The target is a putative gamma-glutamylcyclotransferase from Pleosporales, possibly a single domain of it: MRISREAGDPDFITGYPNVPNLLCYMFFYGSLVDPDVICTIARLSDMPMVRPASITGFKMKMWGIYLALLPMPPQIPQTKSDEDKINGVLWKCTSEDQFRCLAEYETSAYTWCECDARHENEEEVKECVTFCWAGDAESRELVKGRFDVERWRRYFKASVTGKDD

The starting design is a 73-residue helical minibinder: MSELVRRLAPRALLMIRGELIESGEERGLDPDDIAAMSREEVIRLMLEEFPASSDSERLRMAYAAAKFLADNQ

Modelled complex:
């Protein structure tokens, strides 16, 4: 059964969810990997510092143009190769307002969960936060694929960081 | 103009353009044409050429985003 919403009701807004503890590192793996996007969405006054990092224990799917991260059961350690690793960046979130802006950008299609990340395979950062798929894990809208950075820059980045017409 | 509308407009436009490009090939829509459209044009295209309800959650969310922007101009 599909839920209908009235016109004008912003169905895509994440409410004001329980926020993680302040001073948390966030792991980004999709469009928010780009510092311009972080800066715009979180309303930062300066370009943010991000660091390359990776996580394991998740699988990646596509939901239209967006990446969707899904947790895997921790007792399925088939391979520890690059295929098990999700590459991205870490960024330190320091205020509730920053987190709320990012959660609104992710919409009701995403929630947050804890993850452990590793800076360039040297230092582990515990209790990081990442956005993950909030919908049905078996949705037929989730498909195999990968994030196409050139396609993003060509068709979509300006909607987020550019000027309105 | 509310702060909420200003804050959400970039994400709403992203959803609209994303769905127009993803779903538009079957309707004969050229991605380069959609990328060049103005904010007002993509809002209008979504509301006029796509159904208000759908089995696709992604399409429903894109339509809702277009309606939100149209209602709060």
């Amino acid at each position: 059964m599909r839920i209908s919403r009235e016109a004008g009701d912003p169905d895509f807004i994440t409410g004001y969810p329980n926020v993680p503890n302040l001073l948390c590192y966030m792991f980004f793996y999709g469009s928010l990997v780009d510092p311009d996007v972080i800066c715009t969405i979180a309303r930062l006054s300066d370009m943010p510092m991000v660091r390359p990092a990776s996580i394991t224990g998740f699988k990646m799917k596509m939901w239209g143009i967006y990446l969707a991260l899904l947790p895997m059961p921790p007792q399925i350690p088939q391979t520890k190769s690059d295929e098990d690793k999700i590459n991205g960046v870490l960024w330190k979130c320091t205020s509730e307002d920053q987190f709320r802006c990012l959660a609104e950008y992710e919409t009701s299609a995403y929630t947050w969960c804890e993850c452990d990340a590793r800076h360039e395979n040297e230092e582990e950062v515990k209790e990081c936060v990442t956005f993950c798929w909030a919908g049905d894990a078996e949705s037929r809208e989730l498909v195999k694929g990968r994030f196409d950075v050139e396609r993003w820059r060509r068709y979509f980045k300006a909607s987020v960081t550019g000027k309105d017409d | 103009m509310s702060e909420l509308v200003r804050r959400l407009a970039p994400r709403a436009l992203l959803m609209i353009r994303g769905e127009l490009i993803e779903s538009g090939e079957e309707r004969g829509l050229d991605p380069d044409d959609i990328a060049a459209m103005s904010r007002e044009e993509v809002i209008r295209l979504m509301l006029e050429e796509f159904p208000a309800s759908s089995d696709s959650e992604r399409l429903r969310m894109a339509y809702a985003a277009a309606k939100f922007l149209a209602d709060n101009q």

The site is rich in aromatic side chains. Binder helix 1 runs across target Y66, Y105, W152, F156 and V160, with salt bridges to target E104 and R151 on either side. Helix 2 meets target R154 and Y155, while helix 4 lies against target P10, F12, W63, G64 and E141. Nothing here has been assayed, and all structures and effects on binding are a model's predictions. Each variant is made from the baseline, the best design up to that point.

## Variant 1: L4R, D32E, A35V

Binder L4 in helix 1 only grazes target I13. In helix 2, D32 forms a salt bridge with target R154 and a hydrogen bond with target Y155, against which binder A35 rests. The mutations leave predicted stability about the same and are not kept. R4 gains a salt bridge to target D9, apparently of little net value, and E32 and V35 repeat the old contacts.

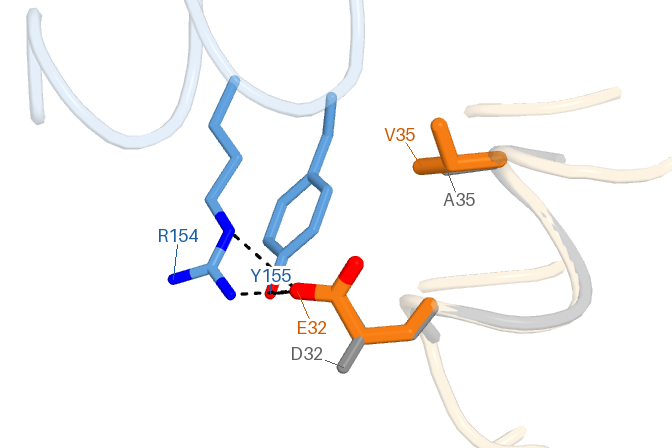
Binder D32E and A35V beside target R154 and Y155, with old side chains gray, new ones orange and target residues blue. Throughout, dashed lines are the polar contacts of just the one model drawn; some don't hold up in repeat predictions, and the text doesn't count them.

## Variant 2: A65M

Binder A65 in helix 4 sits against target F12. Methionine is predicted to destabilize the complex severely, and the baseline stands. No reliable pose emerges, but the space beside the aromatic ring may be too tight for a long side chain.

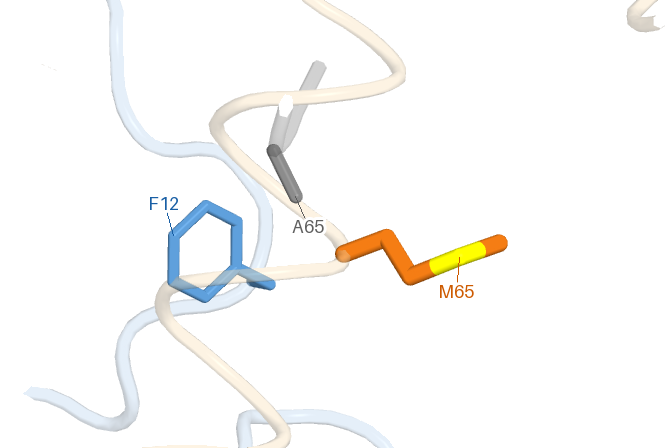
Binder A65M overlaid on the baseline pose, with target F12.

## Variant 3: G18A

Binder G18 in helix 1 scarcely reaches target I65 and F156. Alanine is predicted to stabilize the complex, and this variant becomes the baseline. The added methyl group meets target I65, probably filling a small hydrophobic gap, and alanine also favors a helix more than glycine does. Elsewhere, binder S56 gains a hydrogen bond to target E141, while binder L14 and E22 lose contact with target Y105 and G64, respectively.

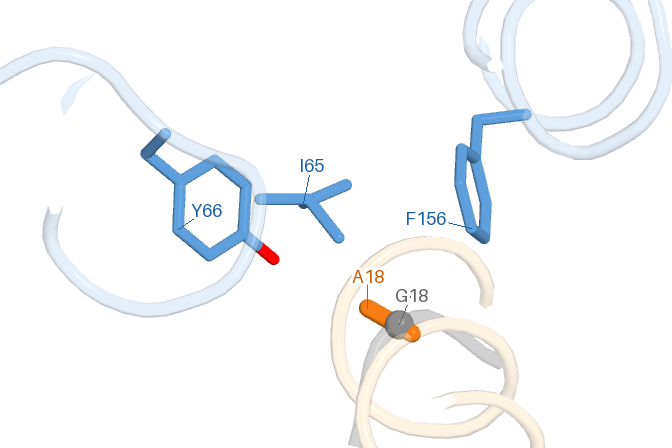
Binder G18A with target I65, Y66 and F156.

## Variant 4: L8K, E57A, R58F

Binder L8 in helix 1 contacts target F12 and I13. In helix 4, E57 and R58 both lie against target W63 and hydrogen-bond through their backbones to target E141. R58 also touches target G64 and forms a salt bridge with E141. Together the mutations are predicted to destabilize the complex, so they are dropped.

K8 retains its packing and adds hydrogen bonds to the target backbone, and F58 still covers target W63 and G64. However, the bonds from binder positions 56 to 58 to target E141 disappear, as does that from binder R11 to target Y66. These polar losses may explain the result, though no single mutation can be blamed.

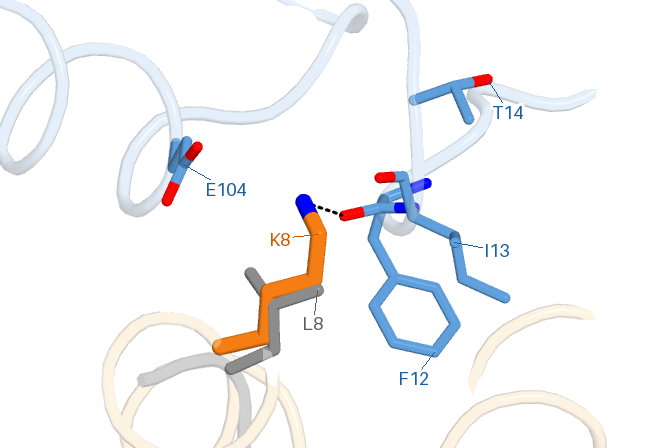
Binder L8K with target F12, I13, T14 and E104.

## Variant 5: M15W

Binder M15, midway along helix 1, touches target F12 and T107. A large destabilization is predicted, and methionine stays. The tryptophan contacts target W63 and Y66 instead, while binder M61 and F68 lose target T107 and P10, respectively. The rigid, bulky ring probably disturbs the seating of helix 4.

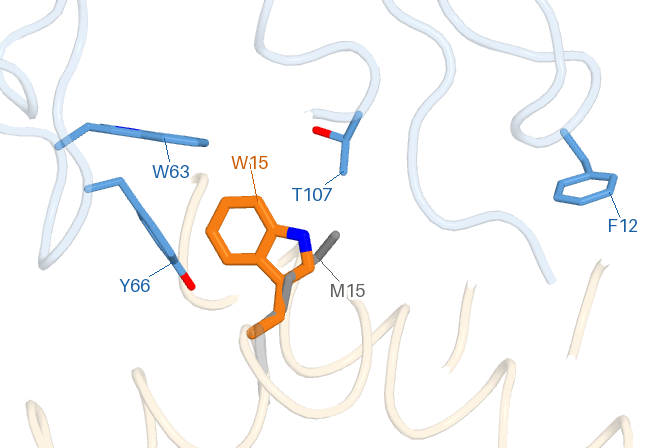
Binder M15W among target F12, W63, Y66 and T107.

## Variant 6: R17N

Binder R17 in helix 1 donates a hydrogen bond to target S159. Asparagine is predicted to destabilize the complex strongly and is not adopted. The binder can no longer be placed with confidence. Asparagine may be too short to reach the serine, and it is also less suited to a helix.

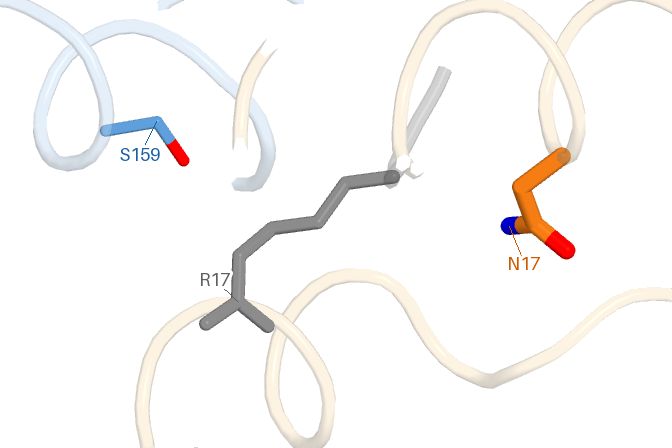
Binder R17N overlaid on the baseline pose, with target S159.

## Variant 7: A9S, L14A, R58L

In binder helix 1, A9 has no persistent target contact, whereas L14 nestles among target Y66, W152, F156 and V160. Binder R58 engages target W63, G64 and E141. This combination is predicted to destabilize the complex greatly, leaving the baseline in place.

A14 reaches only target W152 and F156, and L58 only target W63. The binder shifts, forming new bonds from S9 to the backbone of target Y105 and from R11 to target Y66 and E106, but losing salt bridges to target R43 and E104. An underfilled aromatic pocket and the release of target E141 are both plausible causes.

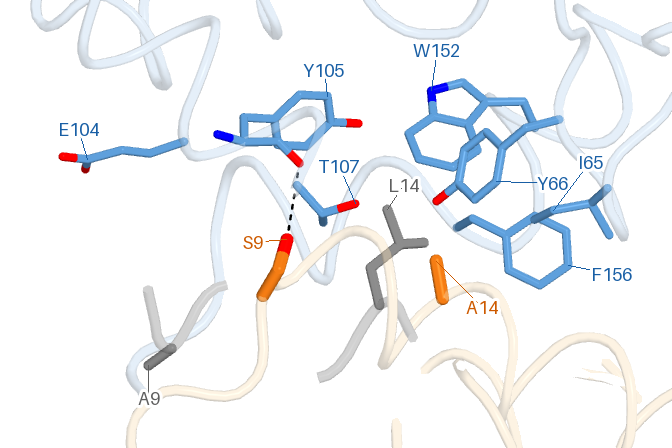
Binder L14A and A9S with target Y66, Y105, W152, F156 and nearby residues.

## Variant 8: R6K, R17P, A65S

Binder R6 in helix 1 brushes target R43, R17 bonds to target S159, and A65 adjoins target F12. The prediction is a sharply destabilized complex, and the variant is discarded. There is no dependable pose to inspect. Proline is the chief suspect because it disrupts helical hydrogen bonding and cannot replace the arginine's bond, although the other mutations may contribute.

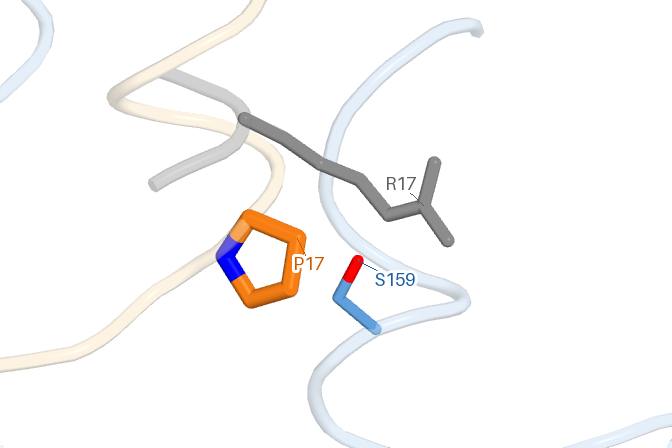
Binder R17P overlaid on the baseline pose, with target S159.

## Variant 9: A12M, R17E, S56E

Binder A12 in helix 1 makes marginal contact with target F12. R17 and the loop residue S56 hydrogen-bond to target S159 and E141, respectively. These mutations are predicted to destabilize the complex severely, and none is retained. The pose is uncertain, but E56 could be repelled by target E141, M12 could crowd target F12, and position 17 again lacks its long hydrogen-bond donor.

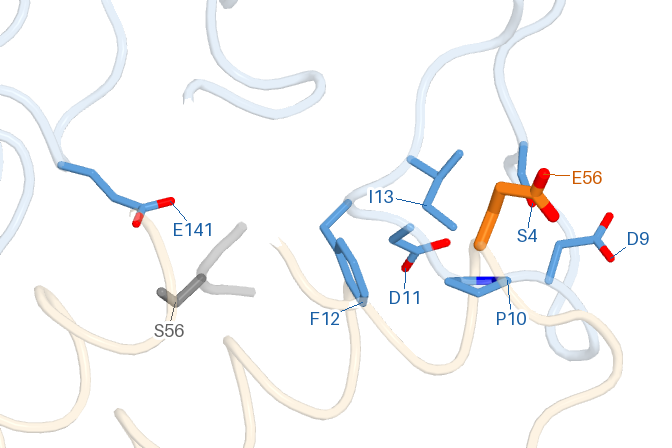
Binder S56E overlaid on the baseline pose, with target residues including D9, D11 and E141.

## Variant 10: E3K, R7T, R11Y

In binder helix 1, E3 and R7 form salt bridges with target R43 and E104, respectively, and R7 also leans on that arginine. Binder R11 lies against target Y66, Y105 and T107, hydrogen-bonding to Y66 and the Y105 backbone. Strong destabilization is predicted, so the baseline is unchanged. No trustworthy pose results. Charge reversal at position 3 and a short neutral residue at 7 probably remove both salt bridges, and tyrosine is unlikely to reproduce the bonding of R11.

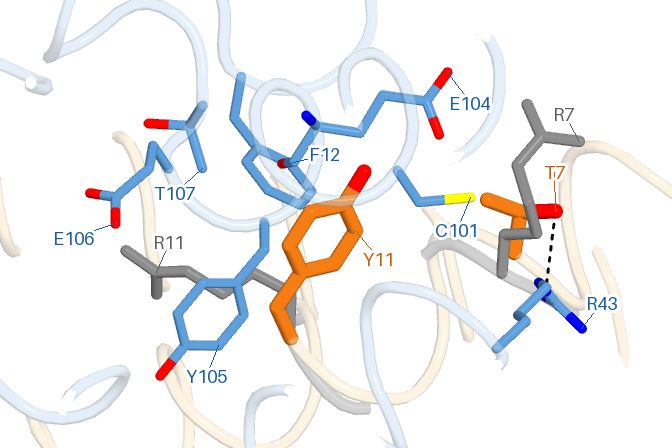
Binder R11Y and R7T with target residues including R43, E104, Y105 and T107.

## Variant 11: R7M, E57R, R58Y

Binder R7 pairs with target E104, while E57 and R58 hold the start of helix 4 against target W63 and E141. The variant is predicted to destabilize the complex by a wide margin and is set aside.

R57 adds contacts with target S108 and A109, and Y58 with target Y66. However, M7 touches target E104 without pairing charges, Y58 makes no bond to target E141, and binder R11 loses its hydrogen bond to target Y66. The new contacts seem a poor exchange for those lost.

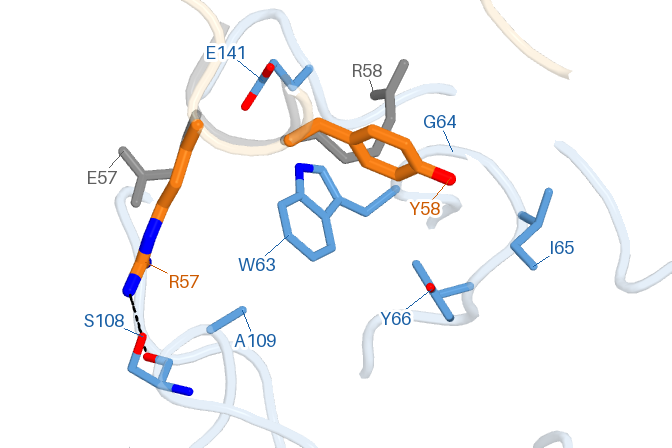
Binder R58Y and E57R with target residues including W63, Y66, S108 and E141.

## Variant 12: R58K

Binder R58 rests on target W63 and G64 and holds target E141 by a backbone hydrogen bond and a salt bridge. With lysine, predicted stability is essentially unchanged, and arginine remains. K58 preserves all these interactions, suggesting that either long, positively charged side chain suits the position.

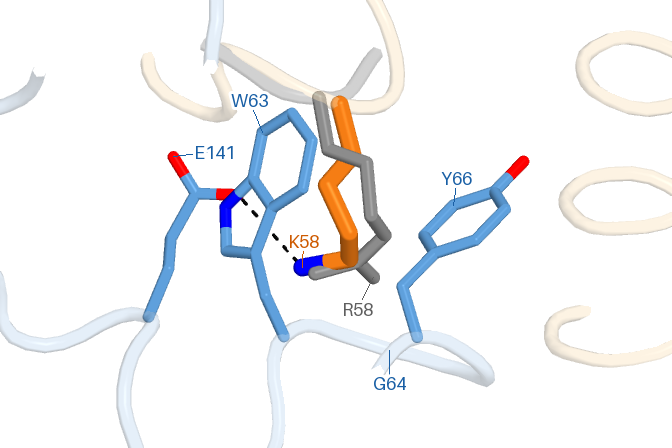
Binder R58K with target W63, G64, Y66 and E141.

## Variant 13: D32I

Binder D32 makes a salt bridge to target R154 and a hydrogen bond to target Y155. Isoleucine is predicted to have little effect on the complex and is not carried forward. I32 trades both bonds for packing against the tyrosine, and binder M61 loses contact with target T107. Either the new packing compensates, or the polar bonds contribute little.

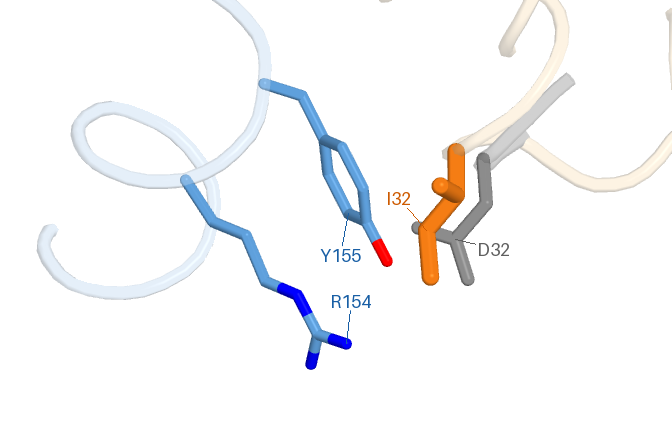
Binder D32I beside target R154 and Y155.

## Variant 14: M15S, V42A, M61Q

Binder M15 contacts target F12 and T107, and M61 in helix 4 contacts target F12, W63, T107 and A109. V42 in binder helix 3 has no lasting partner on the target. The set is predicted to stabilize the complex and becomes the baseline.

Q61 stays against target W63 and gains a hydrogen bond to target T107, whereas S15 only skims target Y66 and A42 remains out of contact. A polar partner for the threonine is a plausible source of the gain, but Q61 is not tested alone.

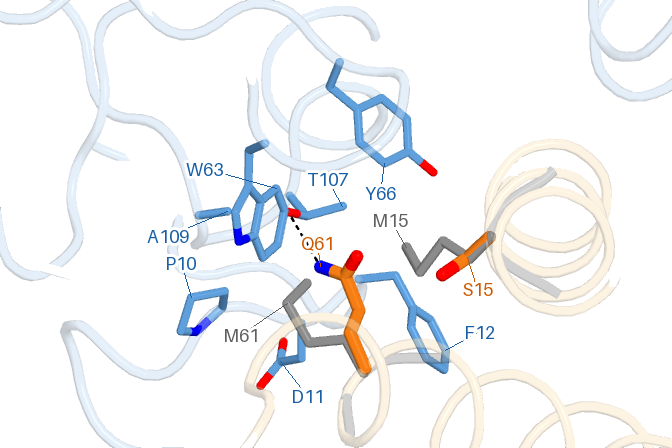
Binder M61Q and M15S with target residues including F12, W63, Y66 and T107.

## Variant 15: S15M, M46H, E57L

Binder S15 lightly touches target Y66, and M46 in helix 3 makes no consistent target contact. Binder E57 lies on target W63, with its backbone bonded to target E141. Further stabilization is predicted, and all three mutations enter the baseline.

The restored M15 regains target F12, H46 stays off the interface, and binder Q61 adds a hydrogen bond to target S108. L57 keeps both earlier interactions, since the backbone bond does not require glutamate. Leucine may suit the tryptophan better and remove repulsion from target E141, though its effect cannot be separated from the others.

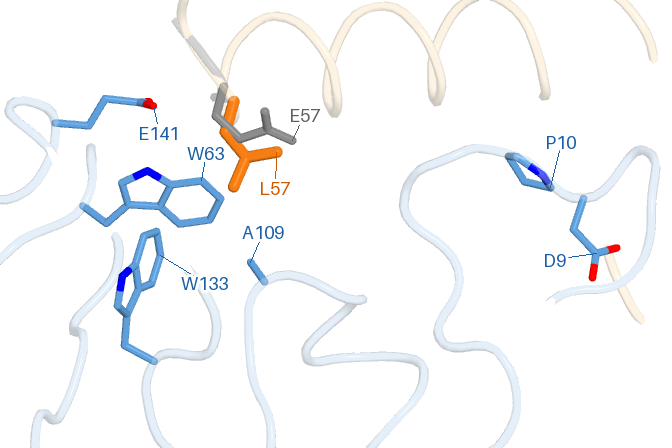
Binder E57L with target residues including D9, W63, W133 and E141.

## Variant 16: L4R, I16V, D32E

Binder L4 is in faint contact with target D9 and I13, I16 in helix 1 has no regular target partner, and D32 pairs with target R154. The complex is predicted to be about as stable as before, so the baseline holds. R4 now lies against target I13, and E32 keeps the salt bridge while touching target Y155. Binder L8 and L13 gain contacts and binder I21 loses target Y155, changes that may roughly cancel.

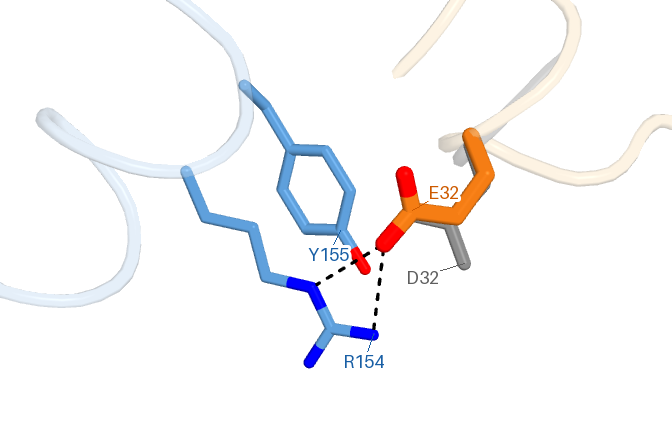
Binder D32E beside target R154 and Y155.

## Variant 17: D55P

Binder D55, in the loop before helix 4, has only glancing contact with target E141. Proline is predicted to destabilize the complex greatly and is rejected. The variant has no well-defined pose, and the aspartate's contacts do not explain so large an effect. Proline may distort the loop that presents binder positions 56 to 58 to the target.

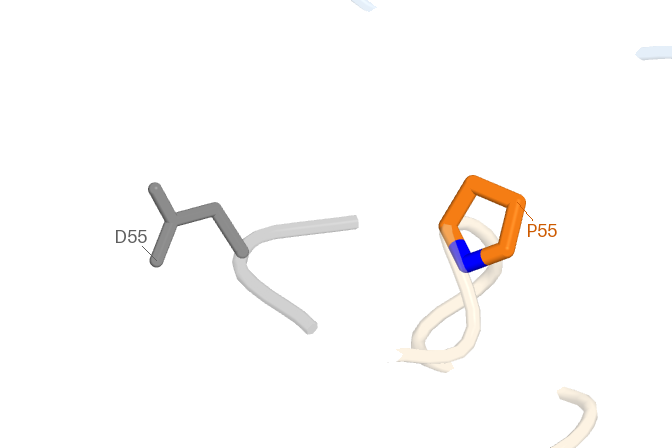
Binder D55P overlaid on the baseline pose, with no target residue near enough to be drawn.

## Final design and target preferences

The best design is variant 15, which carries G18A, V42A, M46H, E57L and M61Q relative to the start. Its interface is modelled with confidence, and the complex is predicted to be far more stable than the starting one.

Final sequence: MSELVRRLAPRALLMIRAELIESGEERGLDPDDIAAMSREEAIRLHLEEFPASSDSLRLRQAYAAAKFLADNQ

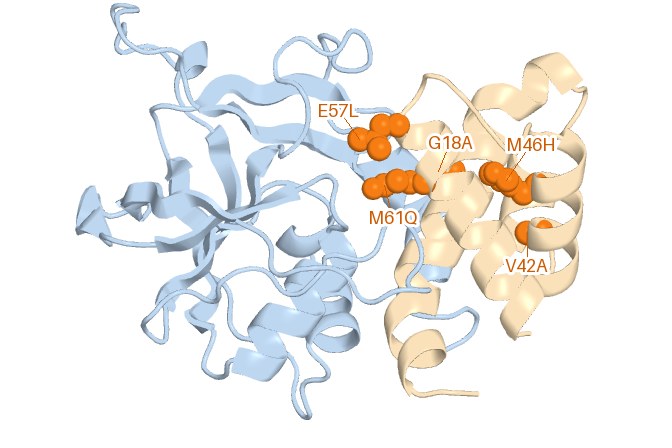
The final complex, with the target pale blue, the binder pale orange and side chains that differ from the start as orange spheres.

Along binder helix 1, the predictions favor leucine at 14 in the pocket formed by target Y66, W152, F156 and V160, and alanine over glycine at 18, against target I65. Arginine is favored at 17 for its reach to target S159. Binder E3, R7 and R11, which meet target R43, E104 and Y105, also appear worth keeping, although the evidence for them and for L14 comes from combined mutations. Position 15 accommodates methionine or serine but disfavors tryptophan.

Around binder helix 4, the favored arrangement holds target E141 through S56 and the backbone of positions 57 and 58. Leucine at 57 and arginine or lysine at 58 cover target W63, glutamine at 61 bonds to target T107 and S108, and a small residue at 65 fits beside target F12. Binder positions 4 and 32 tolerate the changes tried, with no predicted gain.

The predictions argue against added bulk at binder position 65, proline at 55 and probably 17, and combinations that give up the polar bonds to target E104 or E141, even when new contacts form in their place.